# Mutating a minibinder against an AlpA family regulator

The target is an AlpA family transcriptional regulator from Lentibacter algarum.

Target sequence: MSKITYIALDKVLNRVDGSKSTIYAKMGEGLFPSSIKIGDRRVVWIEHEIDAMTRAYLSCPSQEELKAIVKTLETKRLEVEVSDVR

Starting minibinder: SEEMREGLVKLYKILNYMSGSEADIFVKMLAKESGVELSDFAQKFLKDMAPDDPGDGEGLMPTPEEQEQMFKFYLANEAALEAKKNELINQ

This is the structural model for those sequences.
């Protein structure tokens, strides 16, 4: 059983060096994991996905490598749900 | 849509060159001049893209309807926004 921790924007910004505009722009470019809607306008991020991004940055990845990592992280969201329903 | 996503990305990057007060004044002026409707939240969201705005620490996203408003705003004002960015870069 996987446990998912959600974190708000302030914690995202503390872990990745960037501005709000940079994070939102990267999300639109597929270079950062998409947020999860929890209210009309409120969103959160999945903590382990943000931590995976900070680890990925250590290797100085290309944009294409980052897009692949993000796509993999987002695809695994669906696989966790499927695995839980056996 | 991909066009909306790309337009919004460009808009966010342009606003990152402005101070919060510049962004607030400029967005309000352009919305009035172009006649594009922006909700109060959409206007605040765009102002808060400026790097000197610490925000409230909570993640907020415009609704799909507000994203369409912001995209129409970008399309109507693209030339003015790009000109302002270039002015700020060359200061």
């Amino acid at each position: 059983m996987s446990k998912i921790t959600y974190i708000a924007l302030d914690k995202v910004l503390n872990r990745v060096d960037g501005s709000k505009s940079t994070i939102y722009a990267k999300m639109g470019e597929g270079l950062f994991p998409s947020s999860i809607k929890i209210g009309d306008r409120r969103v959160v991020w999945i903590e382990h996905e943000i931590d995976a991004m900070t680890r990925a940055y250590l290797s100085c990845p290309s944009q294409e490598e980052l897009k692949a990592i993000v796509k993999t992280l987002e695809t695994k969201r669906l696989e966790v749900e499927v695995s839980d329903v056996r | 849509s991909e066009e909306m996503r790309e337009g919004l990305v460009k808009l966010y990057k342009i606003l990152n060159y402005m101070s919060g007060s510049e962004a607030d004044i400029f967005v309000k002026m352009l919305a009035k001049e172009s006649g594009v409707e922006l909700s109060d939240f959409a206007q605040k969201f765009l102002k808060d893209m400026a790097p000197d705005d610490p925000g409230d620490g909570e993640g907020l996203m415009p609704t799909p309807e507000e994203q369409e408003q912001m995209f129409k705003f970008y399309l109507a004002n693209e030339a003015a926004l790009e000109a302002k960015k270039n002015e700020l870069i060359n200061q």

Every structure and binding outcome here is computed rather than measured.

## Phe41→Ala + Glu58→Thr

Problem: What do these two binder mutations do to binding?

Solution: Predicted binding is about the same. Phe41 in helix 3 gives up most of its contact with target Arg41, and loop residue 58 loses its salt bridge to target Arg42. Neither contact seems essential, and the starting design remains the reference.

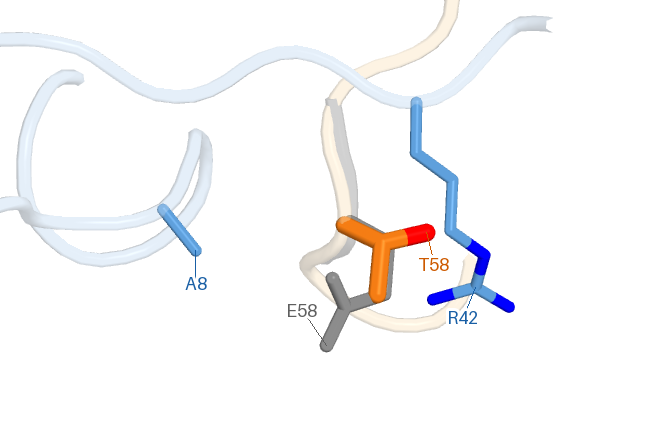
Glu58→Thr near target Ala8 and Arg42, with the old side chain gray, the new one orange and target residues blue. Dashes in these pictures mark polar contacts in a single prediction; the text counts only contacts that most of the models share.

## Val9→Glu + Glu66→Asp

Problem: Would dropping this mutant mean missing a better binder?

Solution: No, predicted binding falls sharply, and the pose is too uncertain to read. Glu9 may put a negative charge in helix 1 beside target Glu29, where valine sat. In helix 4, the shorter Asp66 may miss the salt bridge to target Arg41.

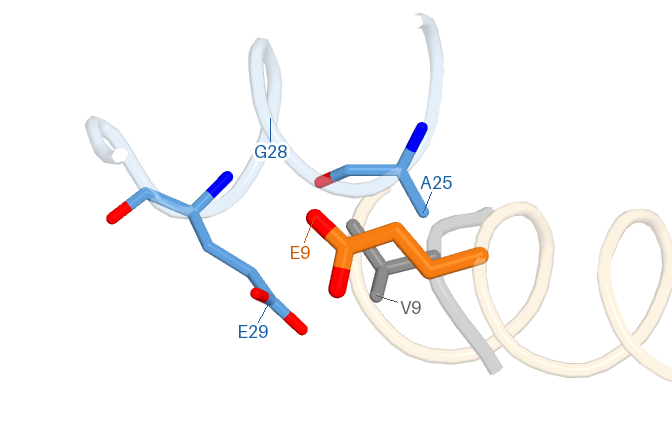
Val9→Glu with target Ala25, Gly28 and Glu29.

## Glu58→Asp + Met61→Phe

Problem: Would this pair strengthen the binder's grip?

Solution: No, the modelled grip weakens. Asp58 loses the bridge to target Arg42. In the same loop, Phe61 retains methionine's contacts with target Tyr24, Val43 and the Arg41 backbone. Losing that bridge was tolerated earlier, so the rigid ring may fit less well.

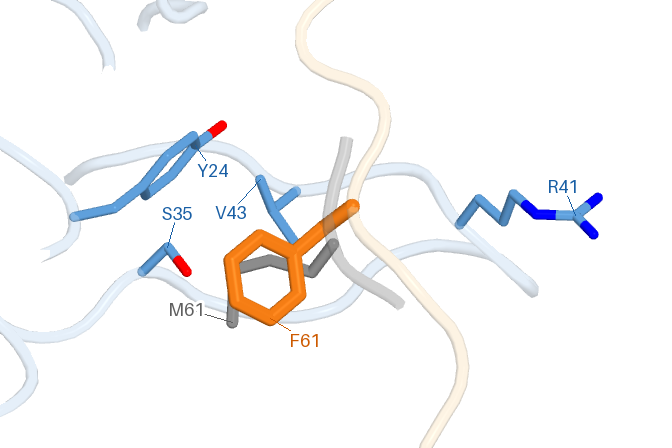
Met61→Phe with target Tyr24, Ser35, Arg41 and Val43.

## Val9→Ala + Glu58→Ala

Problem: How does this double alanine mutant affect binding?

Solution: Predicted binding improves, making it the new reference. Ala9 still rests on target Ala25 and Glu29 but leaves Gly28. Ala58 trades the salt bridge for glancing contacts with target Ala8, Leu9, Arg42 and Val43. Smaller side chains may let the surfaces settle together, though either mutation could be responsible.

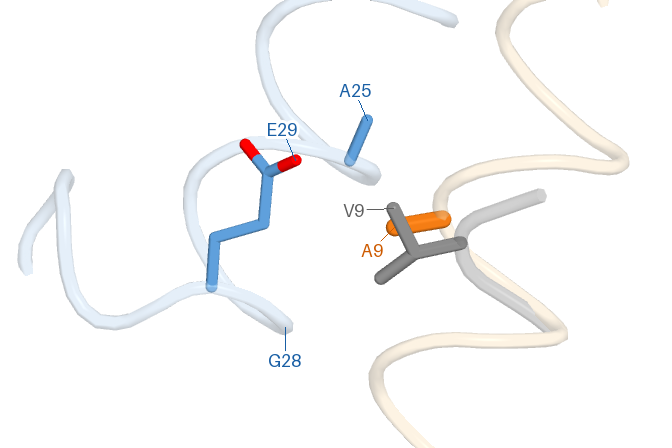
Val9→Ala with target Ala25, Gly28 and Glu29.

## Asp53→Gly + Gly59→Leu

Problem: Would skipping this mutant cost us a better binder?

Solution: No, predicted binding is far weaker. Gly53 gains a backbone hydrogen bond to target Lys20, and Leu59 contacts target Leu9, Lys20 and Tyr24. But binder residues 57, 59 and 60 lose backbone hydrogen bonds to target Asp10, Val43 and Tyr24, respectively. Making room for leucine probably displaces the loop.

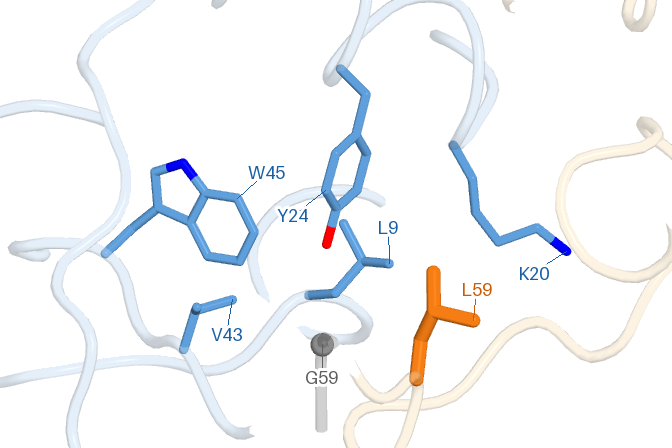
Gly59→Leu with target Leu9, Lys20, Tyr24, Val43 and Trp45.

## Tyr12→Glu + Asp56→Tyr

Problem: Would these mutations tighten the binder's hold?

Solution: No, the predicted hold is much weaker, with no reliable pose. Tyr12 in helix 1 covered target Ser21, Tyr24 and Ala25, a patch that glutamate probably suits poorly. Loop residue Asp56 only grazed target Arg42, but a bulky ring there could also be disruptive.

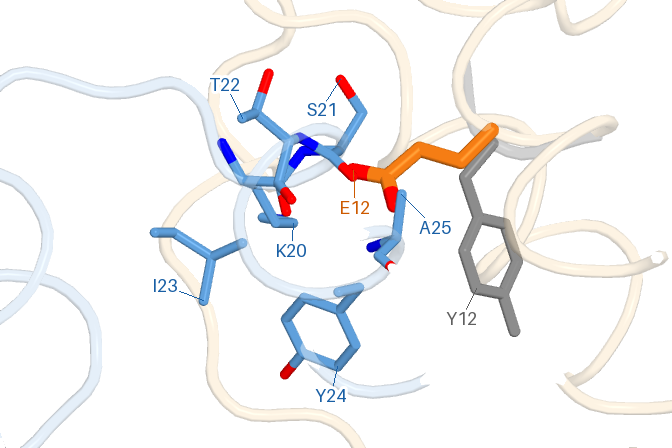
Tyr12→Glu, laid onto the earlier design's pose, with target Lys20 through Ala25.

## Ala9→Gly + Asp48→Glu

Problem: What is the binding consequence of this pair?

Solution: Predicted binding is reduced, even though Glu48 in helix 3 forms a salt bridge with target Lys20. Gly9 loses target Glu29 and only brushes Ala25. Removing the methyl group probably costs both packing and helix stability.

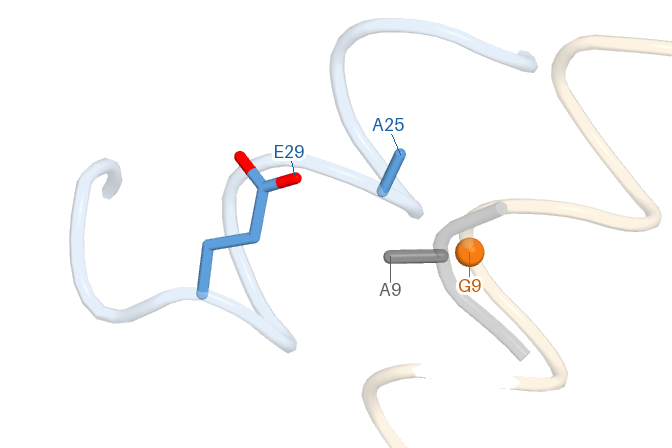
Ala9→Gly with target Ala25 and Glu29.

## Glu6→Leu + Asn16→Asp

Problem: Would leaving this mutant out mean overlooking a better binder?

Solution: Yes, it is predicted to bind better and becomes the reference. In helix 1, Leu6 lies against target Glu29, where Glu6 made no lasting contact, and may also relieve charge repulsion. Asp16 keeps asparagine's hydrogen bond and packing with target Ser21.

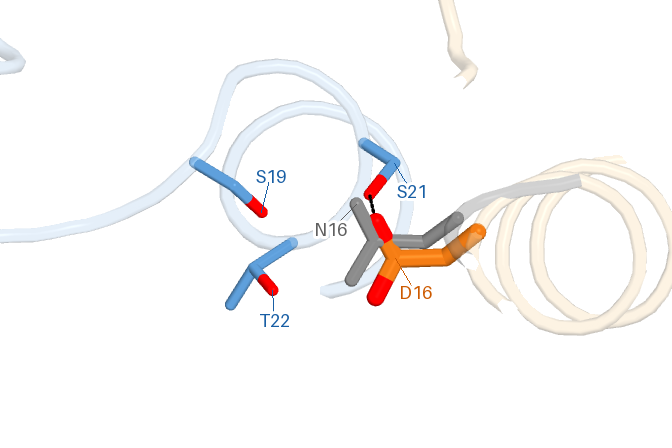
Asn16→Asp with target Ser19, Ser21 and Thr22.

## Leu6→Val + Leu60→Gln

Problem: Would this combination strengthen the grip?

Solution: No, the computed grip loosens. Val6 appears too short to reach target Glu29. In the loop, Gln60 keeps the backbone hydrogen bond to target Tyr24 but loses leucine's packing against target Arg41.

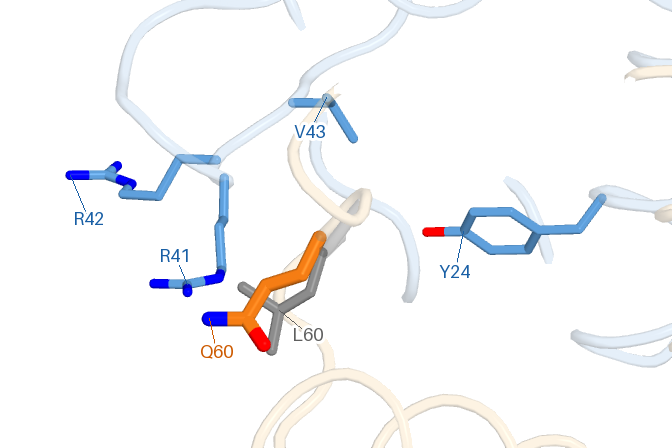
Leu60→Gln with target Tyr24, Arg41, Arg42 and Val43.

## Gly57→Leu + Ala58→Glu

Problem: How does binding respond to these neighboring mutations?

Solution: Predicted binding declines. Leu57 loses glycine's backbone hydrogen bonds to target Leu9 and Asp10, and binder Leu60 loses its bond to target Tyr24. Glu58 only grazes target Arg42, although binder Asp48 gains a bridge to target Lys20. The loop may need a shape that glycine adopts more easily.

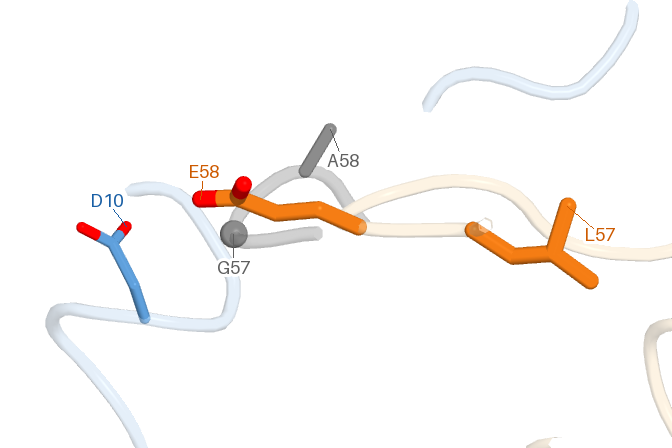
Gly57→Leu + Ala58→Glu with target Asp10, the old binder laid onto the new pose.

## Lys13→Arg + Phe41→Leu

Problem: Would discarding this mutant lose us a better binder?

Solution: No, predicted binding is about the same, so the reference stands. Arg13 in helix 1 preserves lysine's contact with target Ala25 and salt bridge to Glu29, while Leu41 still meets target Arg41. Binder Asp16 and Asp48 add hydrogen bonds to target Ser19 and Lys20, respectively, without evident benefit.

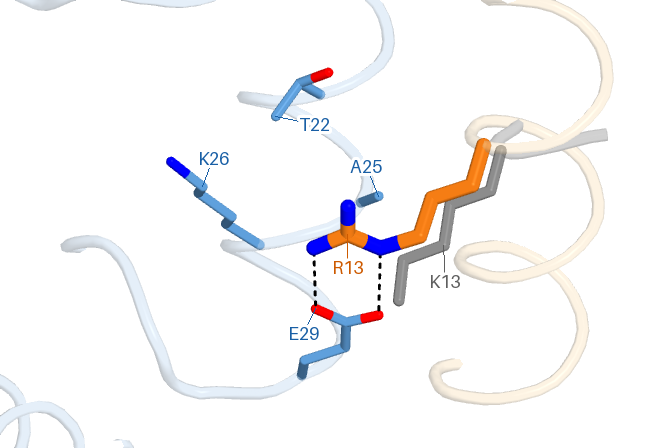
Lys13→Arg with target Thr22, Ala25, Lys26 and Glu29.

## Leu6→Glu + Ala9→Val

Problem: Would restoring these starting residues improve the hold?

Solution: No, the modelled hold weakens. Val9 regains target Gly28, but Glu6 loses the packing on target Glu29. Since Asp16 stays in place, these positions seem to account for at least part of the earlier gains.

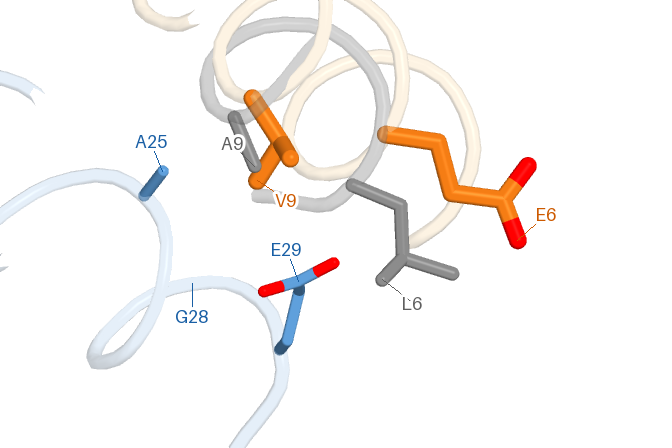
Leu6→Glu + Ala9→Val with target Ala25, Gly28 and Glu29.

## Leu6→Asp + Leu60→Ala

Problem: What does this pair do to binding?

Solution: Predicted binding drops. Asp6 loses touch with target Glu29, and Ala60 with target Arg41, though its backbone still bonds to target Tyr24. New backbone hydrogen bonds from binder residues 48 and 53 to target Lys20 apparently cannot replace the two leucines.

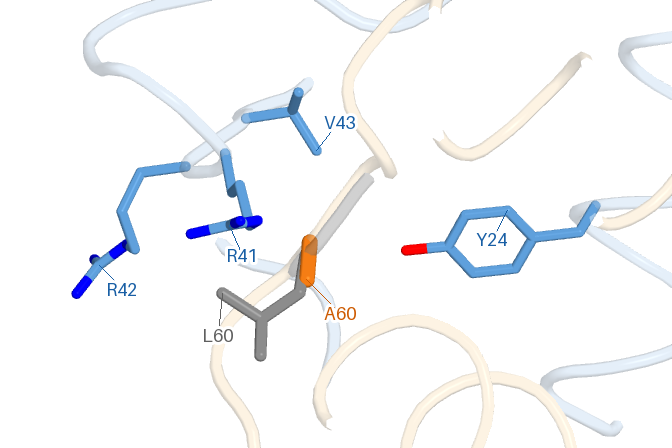
Leu60→Ala with target Tyr24, Arg41, Arg42 and Val43.

## Tyr12→Phe + Leu60→Ile

Problem: Would setting this mutant aside mean missing a better binder?

Solution: No, it is predicted to bind less well. Phe12 still covers target Tyr24 and Ala25, while Ile60 keeps its backbone bond to target Tyr24 but misses Arg41. Isoleucine's different branching may be the cause, though tyrosine's lost hydroxyl could also matter.

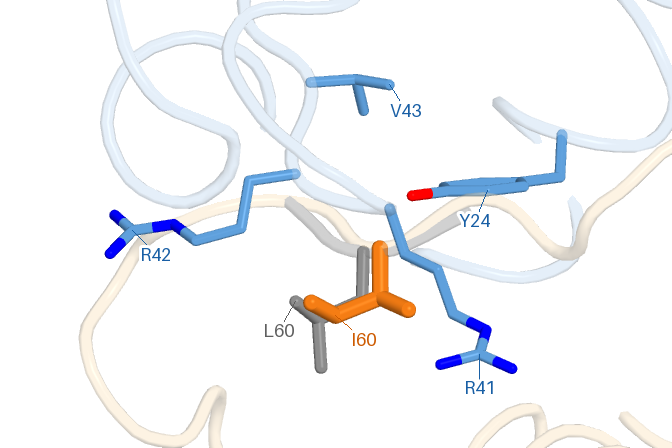
Leu60→Ile with target Tyr24, Arg41, Arg42 and Val43.

## Arg5→Glu + Ala9→Val

Problem: Would these helix 1 mutations strengthen the grip?

Solution: No, the predicted grip is far weaker. Arg5 lay against target Gly28, which Glu5 hardly reaches. Val9 touches that glycine again, but binder Leu6 loses target Glu29. Reversing a charge near that acidic residue, together with valine's bulk, may shift the helix.

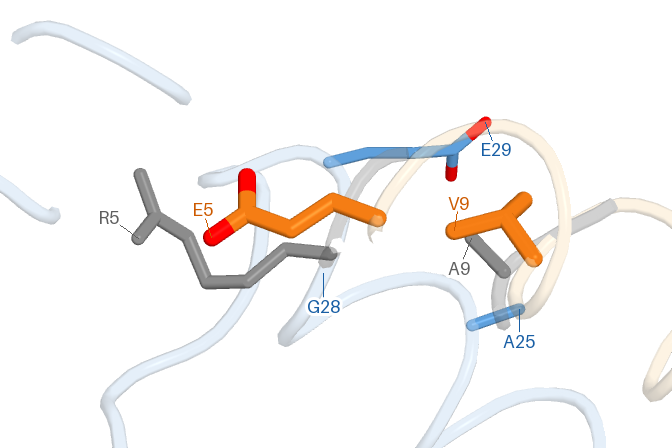
Arg5→Glu + Ala9→Val with target Ala25, Gly28 and Glu29.

## Lys13→Arg + Asp53→Ser

Problem: How does this combination affect binding?

Solution: Predicted binding improves, and the mutant becomes the reference. Arg13 again holds target Ala25 and Glu29, and loop residue 53 has no persistent target contact before or after. Binder Asp16 gains a hydrogen bond to target Ser19, but so it did in weaker mutants. The contacts leave this gain unexplained.

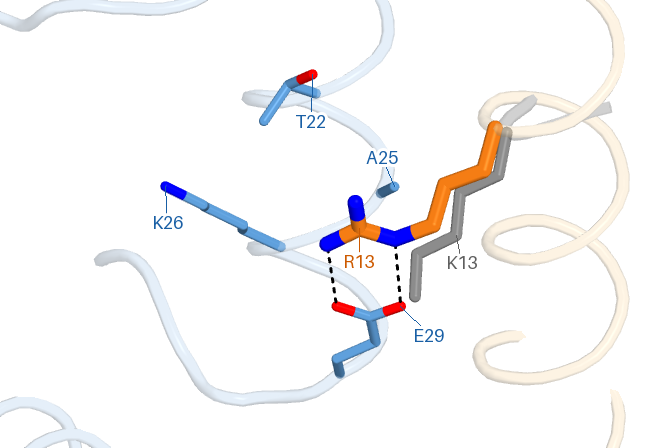
Lys13→Arg with target Thr22, Ala25, Lys26 and Glu29.

## What this target wants from a binder

The best design carries Glu6→Leu + Val9→Ala + Lys13→Arg + Asn16→Asp + Asp53→Ser + Glu58→Ala. It is predicted to bind far better than the start, with a confidently modelled interface.

Final minibinder: SEEMRLGLAKLYRILDYMSGSEADIFVKMLAKESGVELSDFAQKFLKDMAPDSPGDGAGLMPTPEEQEQMFKFYLANEAALEAKKNELINQ

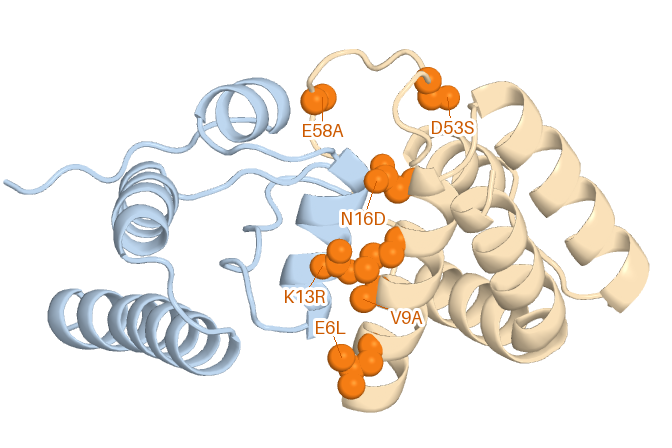
The final complex, with the target pale blue, the binder pale orange and side chains that differ from the start as orange spheres.

Mutations came in pairs, so individual preferences are inferences. In binder helix 1, facing target Ala25, Gly28 and Glu29, the predictions favor Arg5, hydrophobic Leu6, small Ala9 and a positive residue at 13. They also favor Tyr12 against target Tyr24, and Asp16 as a hydrogen bond partner for target Ser19 and Ser21.

In the binder loop, the predictions favor glycines at 57 and 59, whose backbones bond to target Leu9, Asp10 and Val43, with alanine between them and serine at 53. Met61 is favored against target Tyr24 and Val43. So is leucine at 60, although its packing on target Arg41 is absent from the final model.

Binder Phe45 and Met49, never mutated, also cover target Tyr24, while Phe41, Thr63 and Glu66 meet target Arg41. Position 41 appears to tolerate smaller side chains.

The predictions argue against acidic residues at binder positions 5, 6, 9 and 12, glycine at 9, and bulk at 57 or 59. They also give little reason to chase extra bonds to target Lys20, which never accompanied an improvement.